# Building a helical binder against the R8–H9 corner of a ribosome hibernation factor

The target here is the ribosome hibernation promoting factor from the Bacteroidota/Chlorobiota group, and the chain shown may be only one domain of it. The site is awkward because its chemistry changes over a short distance. The strands offer aromatic and aliphatic surface at Y4, I5, I40 and V56, with acids at D38 and E54 and a base at K58. The neighboring loop, R8, H9, F10 and K11, is mostly basic with an aromatic in the middle. A binder has to bury greasy surface and also answer charges of both signs.

Everything below, structures and binding effects alike, was computed from models; none of it has been tested at the bench.

Target sequence: MNIYITARHFKAHETLRAYAFDSLNKMEKYYDGILSADLILSFEKSRNSIKAAELVVKVQGSVLKALEKTDDYIKSIDAAVIKVERQLEKYKSKHEQKDKKVIRKTREKI

The starting point was a 65-residue minibinder with two helices facing the site.

Starting design: MSEEERRISAIIARLDAILEEITKMKREALARGDVRTRDRLHEIDQEIEEVVLFFLALRERVRNQ

Predicted structure:
């Protein structure tokens, strides 16, 4: 899995970058079908207390997205990961169902 | 706001617009599976972000004069 982390218009502290990387890396260990994960950390210029995490994850045949805004980057990352993991569960269930259907048809022809 | 501060702010706004377009291009490359183009665009994105950080710091220095 390729992991990309961008901090928009601020210098993210090492601990924040490490937390973000570890969070995305754990997601790969749980869902082995992830091809890449892009995380953009930003803030609203008019209200610096609003800290955003936008997570975009590529799987085969689909792109999964979440955008979360809270008062803390760690909270925003956690919320975005939870929403993408929910989408991964739905994607994984569909993919497994399709594979079983194809395999069963092939065996019936033989 | 001073003329110098106004000019710096205009530069930052233009760079931010370029970064928005690069983000769109990265997402399009991701969607079509073009990993090499996305990786290259990510490198360019990081380089431009460093330029933005420079001008943000310069603007703060001008504001404090």

## Between the strands and the loop

Trial 1 made L19G/L30I/H42Y in the starting design, which was the first current lead. The variant is annotated as affinity-lowering, by prediction, so the lead stayed. L19 on helix 1 had covered the target's R8, and G19 hardly reached it. I30 kept the contact with K58 and added D38, while Y42 still sat against Y4 and gained I5, including a hydrogen bond to its backbone. E49 no longer packed against H9, though. Losing the side chain at 19 may have cost more than the strand contacts returned, but the three substitutions were not separated.

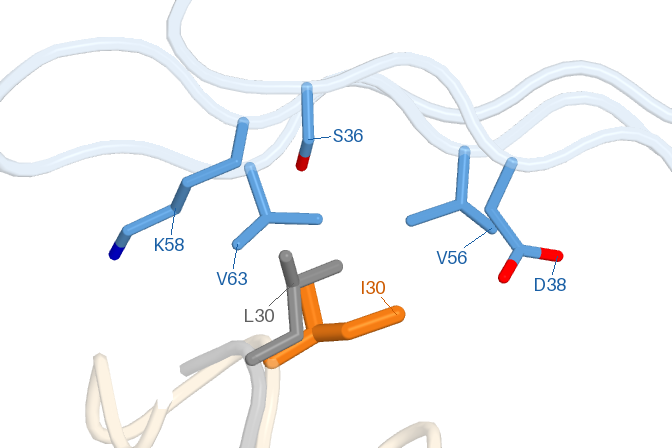
Close-up of L30I, with the old side chain in gray, the new one in orange and target residues S36, D38, V56, K58 and V63 in blue. In every panel, a dashed line is a polar contact in that particular model; only those that persist from model to model count as bonds in the text.

Trial 2 made S9T/E21R/E49M in the same lead. Note: this variant is expected to weaken the complex with the target by a wide margin, and it was dropped. S9 and E21 had no lasting contact with the target. E49, on helix 2, had a salt bridge with R8, hydrogen bonds to the side chain and backbone of H9, and packing against both. The variant's placement was too uncertain for its new contacts to be read. The likeliest reason is that methionine carries no charge to offer R8.

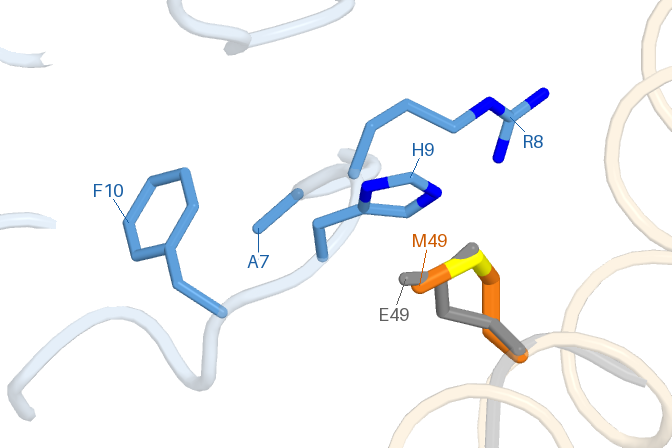
Close-up of E49M beside target residues A7, R8, H9 and F10.

Trial 3 made L30S/H42L. Against the target, the variant is predicted to perform far worse than the current lead, which was kept. L30 had rested on K58 and H42 on Y4, both target strand residues. The model gave no trustworthy pose for the replacements. Serine is much smaller than leucine and would probably cover less of the strand, but the effect of H42L cannot be told apart from that.

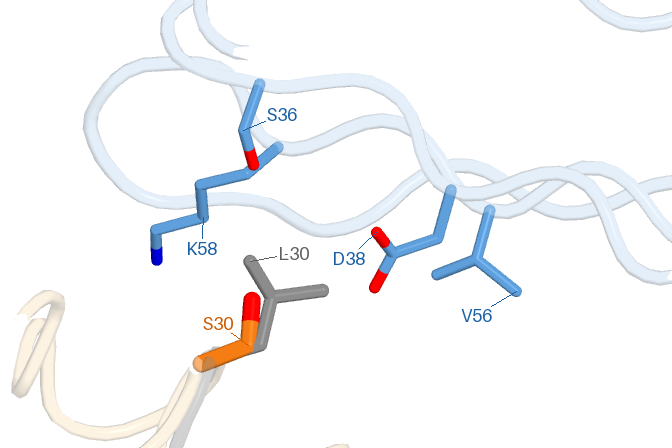
Close-up of L30S, the variant laid onto the earlier design's pose, with target residues S36, D38, V56 and K58.

Trial 4 made D16E/L19I/E50L. The variant is annotated as strongly affinity-lowering in the computed ranking, and the lead was unchanged. E16 kept the hydrogen bond to H9 and packed against it, but the salt bridge D16 had made with the target's K45 was gone. I19 still covered R8. E50 had paired with K11, whereas L50 found no stable partner. Two lost charge pairs are a plausible cause, in proportions this trial cannot give.

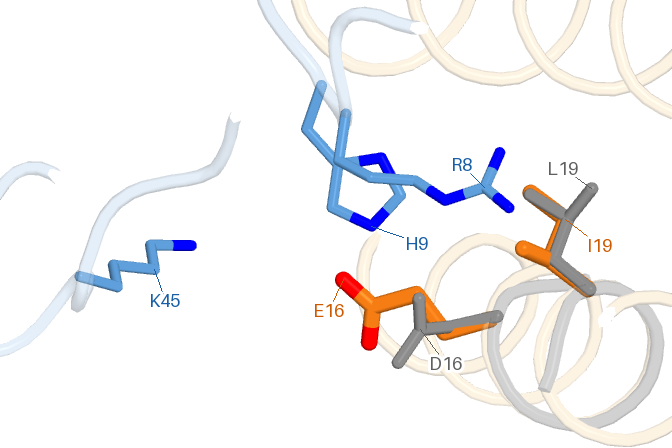
Close-up of D16E and L19I near target residues R8, H9 and K45.

## Around R8 and H9

Trial 5 made L19F/L56G, again in the starting design. Note: the variant is expected to weaken the complex with the target severely, so it was not carried forward. L19 had packed against R8, and L56, near the end of helix 2, against H9. Neither new residue could be placed with confidence. Glycine has no side chain with which to cover H9, which probably hurt; whether the bulkier F19 did harm as well is unknown.

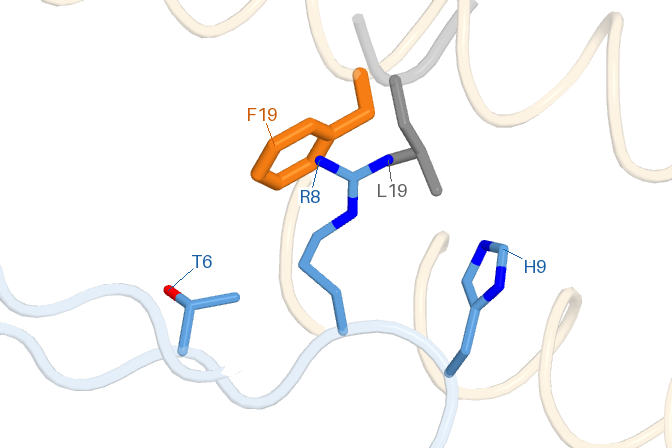
Close-up of L19F with target residues T6, R8 and H9.

Trial 6 made D39Y/D45S/E49K. Against the target, this variant is modelled as far worse than the current lead, which stayed in place. All three positions are on helix 2. D39 had hydrogen-bonded to Y4 and packed on it, D45 had a salt bridge with R8, and E49 held R8 and H9. The new pose was too doubtful to interpret. Charge offers a simple inference: two acids near R8 disappeared, and one became a lysine, which should repel it.

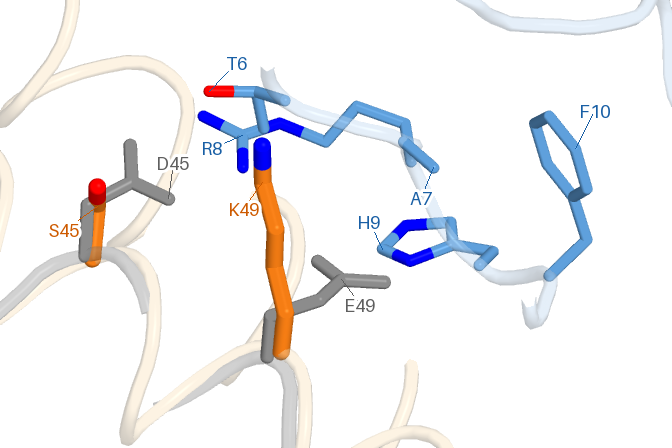
Close-up of E49K and D45S, the variant laid onto the earlier design's pose, with target residues T6, A7, R8, H9 and F10.

Trial 7 made T23L/R27Y/D45E. The variant is annotated as affinity-lowering, with a large predicted loss, and the lead held. T23 had hydrogen-bonded to R8, R27 had a salt bridge with E54 on the target's strand, and D45 had one with R8. No dependable contacts came out of the variant's model. D45E keeps its charge, so the more obvious loss is at R27, where tyrosine cannot form a salt bridge with E54. That remains a guess, since T23L changed at the same time.

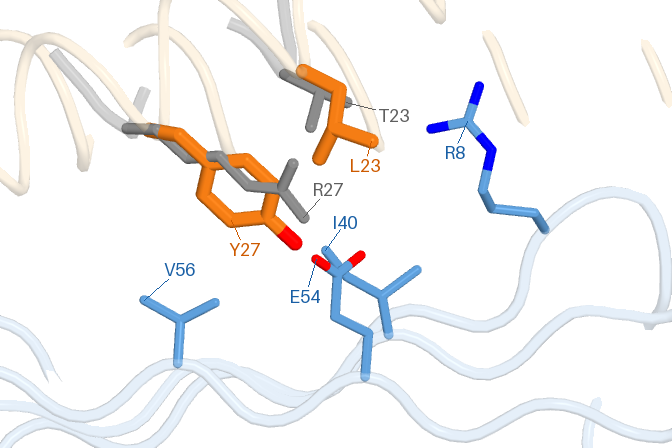
Close-up of R27Y and T23L with target residues R8, I40, E54 and V56.

## From the K58 strand to the end of the loop

Trial 8 made K26H/L30Q. Note: the variant is expected to weaken the complex with the target, and by a lot, so the starting design remained the lead. The contacts do not show why. K26 had sat near R8, a like charge, while H26 hydrogen-bonded to D38. Q30 still packed against K58, and Q46 gained a hydrogen bond to T6. One possibility is that a polar glutamine is a poorer fit than leucine against this strand, but the model offers no direct evidence.

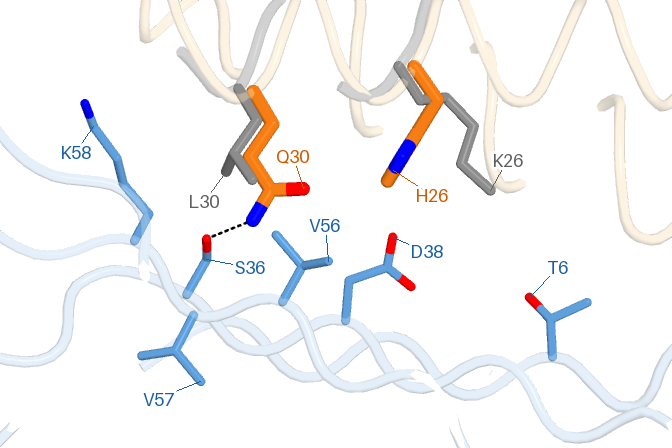
Close-up of L30Q and K26H with target residues T6, S36, D38, V56, V57 and K58.

Trial 9 made E49R/E50D/L56W. Against the target, the variant is predicted to do far worse than the current lead, and it was set aside. E49 had gripped R8 and H9, E50 had paired with K11, and L56 had covered H9. The replacements had no reliable placement. E50D preserves the charge, whereas E49R puts a positive side chain where a negative one had faced R8, so repulsion there is a reasonable suspicion.

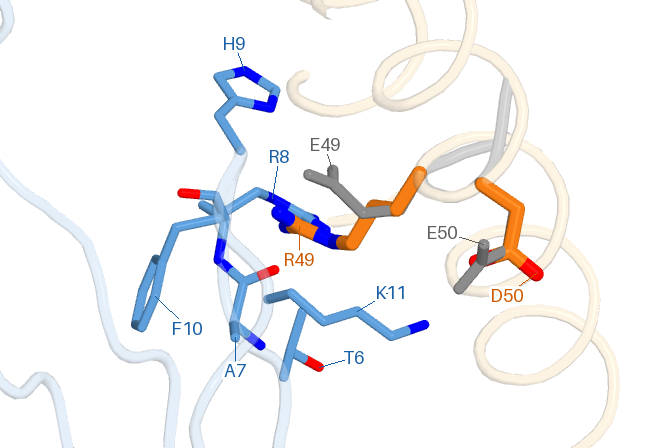
Close-up of E49R and E50D, the variant laid onto the earlier design's pose, with target residues T6, A7, R8, H9, F10 and K11.

Trial 10 made V52D/L53F. The variant is annotated as strongly affinity-lowering, again by computation, and the lead did not change. V52 had packed against H9, and L53 against H9 and F10. The modeled pose was not firm enough to show what replaced those contacts. Aspartate is a poor substitute for valine in a greasy contact, which may explain the loss, though L53F was never tried without it.

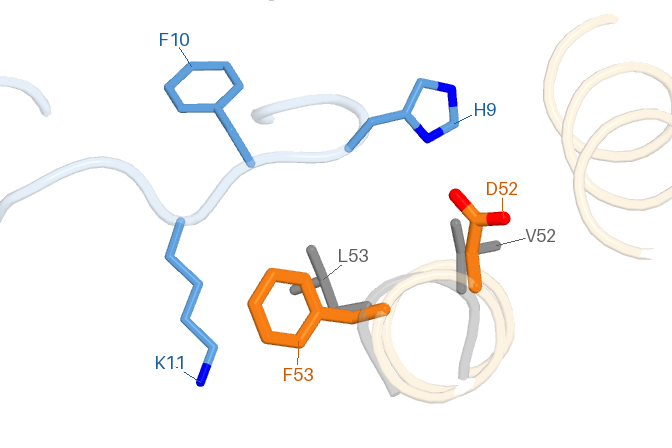
Close-up of L53F and V52D with target residues H9, F10 and K11.

Trial 11 made D16L/H42V. Note: the variant is expected to weaken the complex with the target greatly, so neither substitution was kept. D16 had a hydrogen bond to H9 and a salt bridge with K45, and H42 had packed against Y4. The variant's own contacts could not be assigned. Leucine can supply neither of D16's polar interactions, a likely part of the problem; the share owed to H42V is open.

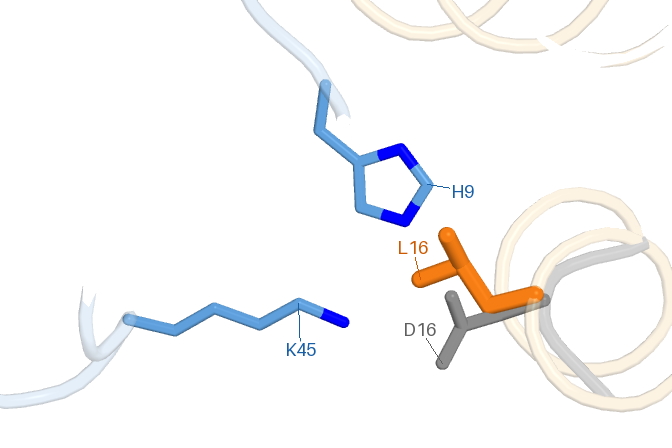
Close-up of D16L, the variant laid onto the earlier design's pose, with target residues H9 and K45.

## The strand face at I40, D38 and Y4

Trial 12 made T23V/V35I/L41H in the starting design. Against the target, the variant is predicted to perform better than the running best, so it became the current lead with all three substitutions. T23 had hydrogen-bonded to R8; V23 instead packed against I40, a strand residue. Residue 35 had only grazed N2, and I35 only grazed S36. Position 41 had no steady contact before or after. Hydrophobic pairing of V23 with I40 is the clearest candidate for the gain, but it was not isolated.

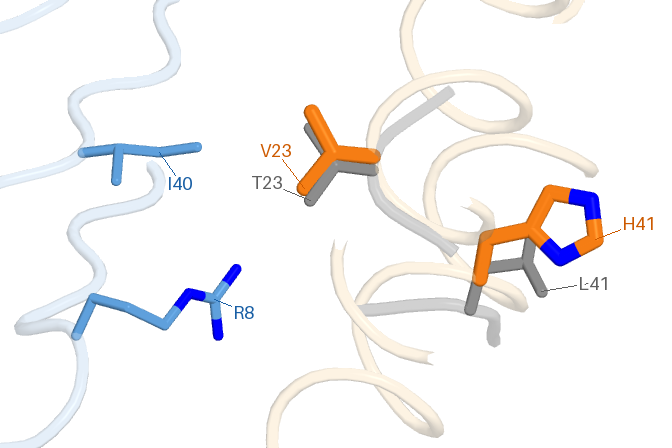
Close-up of T23V and L41H with target residues R8 and I40.

Trial 13 made L30I/G33Y/E49Q in the new lead. The variant is annotated as affinity-lowering, and the predicted drop is large, so the lead of trial 12 stood. I30 touched D38 as well as K58, and Y33, in the loop between the helices, reached the target's L35. At position 49 the salt bridge with R8 and all contact with H9 vanished, leaving Q49 packed on R8 and hydrogen-bonded to the backbone of A7. Glutamine is close to glutamate in size but neutral, so the missing charge is a fair explanation.

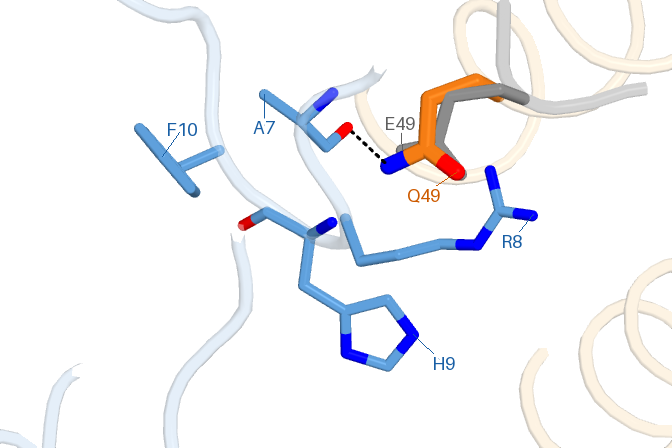
Close-up of E49Q with target residues A7, R8, H9 and F10.

Trial 14 made E20A/R38S in the trial 12 lead. Note: the variant is expected to strengthen the complex with the target, and both substitutions were carried forward in a new lead. E20 had no steady contact, nor did A20. R38 had packed against Y4, hydrogen-bonded to S36 and formed a salt bridge with D38. S38 kept the packing on Y4 and added a hydrogen bond to it, while K26 took up a salt bridge with D38. L30 moved from K58 to Y4, and the backbone of D39 hydrogen-bonded to Y4. The smaller serine may have made room for these neighbors.

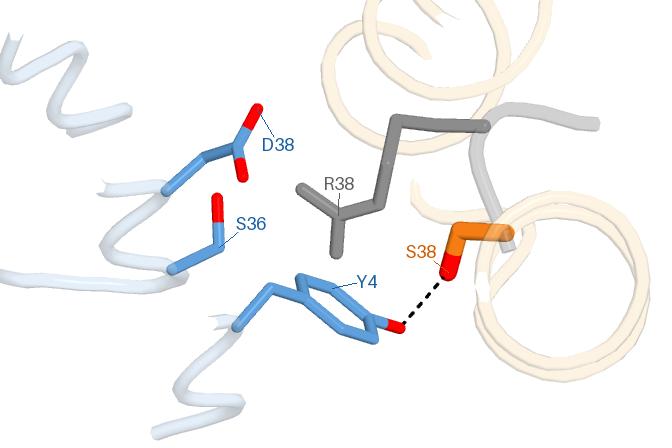
Close-up of R38S with target residues Y4, S36 and D38.

Trial 15 made K26I/R27Y/E49F in that lead. Against the target, it is modelled as performing far worse than the running best, and it was discarded. K26 had a salt bridge with D38; R27 had bridges with D38 and E54 and packed on V56; E49 held R8 and H9. No confident arrangement emerged for the new residues. All three substitutions removed a charge that had an opposite partner on the target, which probably accounts for much of the drop.

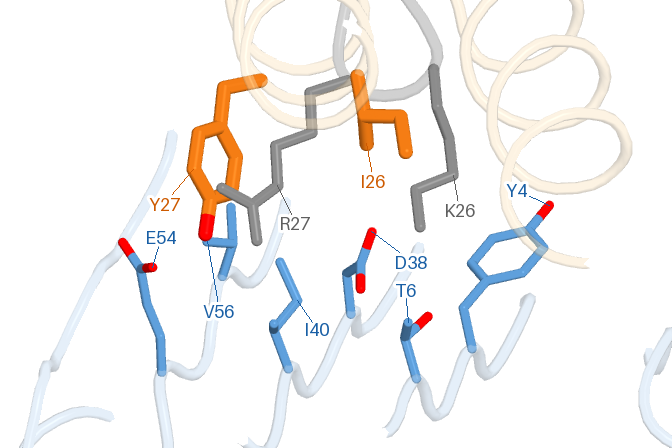
Close-up of R27Y and K26I with target residues Y4, T6, D38, I40, E54 and V56.

## From the D38–E54 acids back to the loop

Trial 16 made R27M/D39I. The variant is annotated as strongly affinity-lowering, as a prediction, and the trial 14 lead remained. M27 still packed against V56 and also D38, but both salt bridges were gone. I39 kept its packing on Y4 and lost its hydrogen bonds, and S38 lost its packing there too. Here greasy contact survived while polar contact did not, which suggests that packing alone is insufficient.

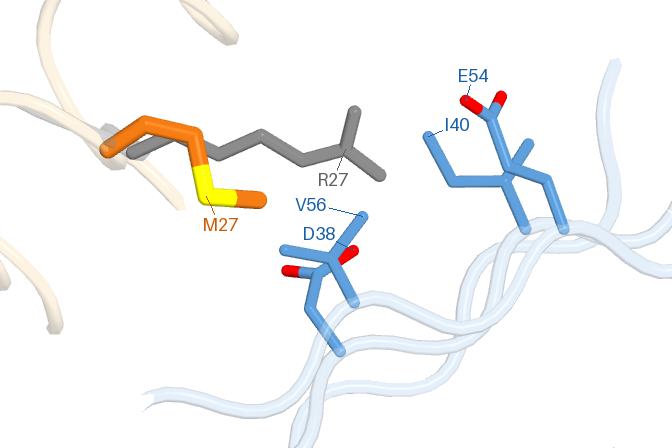
Close-up of R27M with target residues D38, I40, E54 and V56.

Trial 17 made D16E/R27V. Note: the variant is expected to weaken the complex with the target heavily, so the lead was retained. E16 kept the hydrogen bond to H9 and packed on it. V27 had no lasting contact, so the bridges with D38 and E54 and the packing on V56 all went. S38 stopped packing on Y4, and D39 lost its backbone hydrogen bond. Valine is short and uncharged, a likely reason for the loss at 27.

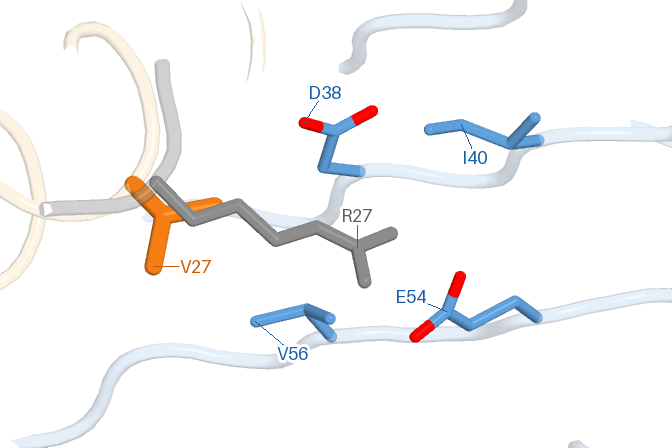
Close-up of R27V with target residues D38, I40, E54 and V56.

Trial 18 made I35V/S38R, returning both positions to their starting residues. Against the target, the variant is predicted to perform far worse than the current lead, which stayed. I35 had packed on N2, while V35 only brushed N2 and Y4. R38 regained its salt bridge with D38, but K26 and R27 lost theirs, and L30 went back from Y4 to K58. One arginine apparently displaced two existing charge pairs, a poor exchange.

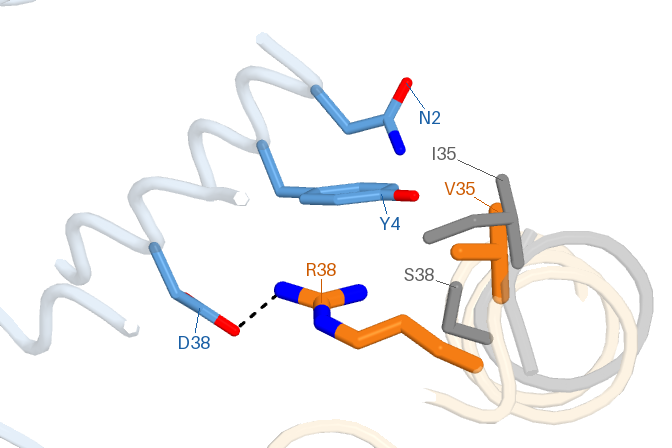
Close-up of S38R and I35V with target residues N2, Y4 and D38.

Trial 19 made E49T/L53Q. The variant is annotated as affinity-lowering, a plain rather than drastic predicted loss, and the lead was kept. T49 held on to R8 through packing and a hydrogen bond, without the salt bridge or any contact with H9. L53 had packed on H9, F10 and K11; Q53 instead hydrogen-bonded to the backbone of A7 and F10. V52 also lost H9. The new hydrogen bonds probably did not make up for the lost charge pair and packing.

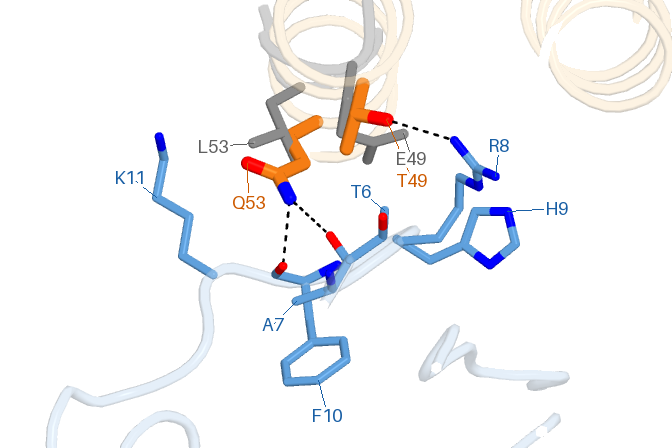
Close-up of E49T and L53Q with target residues T6, A7, R8, H9, F10 and K11.

The best design overall was therefore the trial 14 variant, which carries T23V, V35I, L41H, E20A and R38S. It is predicted to bind far better than the starting design.

Final design: MSEEERRISAIIARLDAILAEIVKMKREALARGDIRTSDRHHEIDQEIEEVVLFFLALRERVRNQ

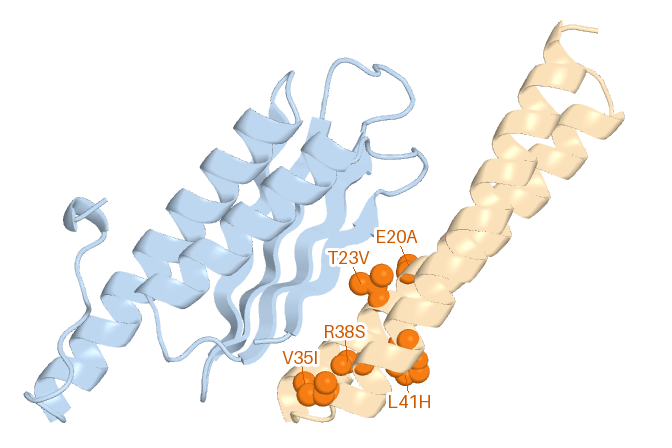
The whole final complex, target in pale blue and binder in pale orange, with the side chains that differ from the start as orange spheres.

## What this target wants from a binder

The predictions favor an acid facing the loop's R8 and H9 above all. Every replacement of E49 ranked lower, whether greasy, neutral and polar, or basic, though always alongside other substitutions. D45 and E50 appear to support it by pairing with R8 and K11, and D16 by bonding to H9. Even swaps between aspartate and glutamate at these three appeared only in losing combinations, so the safer course is to leave them alone.

On the strands, the charges reverse. R27 is favored as a long basic residue that can reach D38 and E54 while lying on V56; tyrosine, methionine and valine all came with large predicted losses. K26 is best kept basic for D38. Position 38 seems to want a small polar residue: serine came with a gain and arginine with a loss, each time with a companion change. D39 should stay able to hydrogen-bond to Y4.

The greasy contacts need aliphatic side chains of the right size. L19 covers R8; L56, V52 and L53 cover H9, with L53 extending to F10 and K11; and L30 lies on Y4. Substitutions there accompanied losses, including the mild L30I. Valine at 23, against I40, and isoleucine at 35, near N2, are favored, while leucine at 23 was seen only in a poor combination. H42 is best kept against Y4.

What to avoid, on these predictions, is a basic or neutral residue facing R8, an uncharged one facing D38 and E54, and a polar one in the patch over H9 and F10. Gaining a contact is also no guarantee: several variants did so and still ranked lower.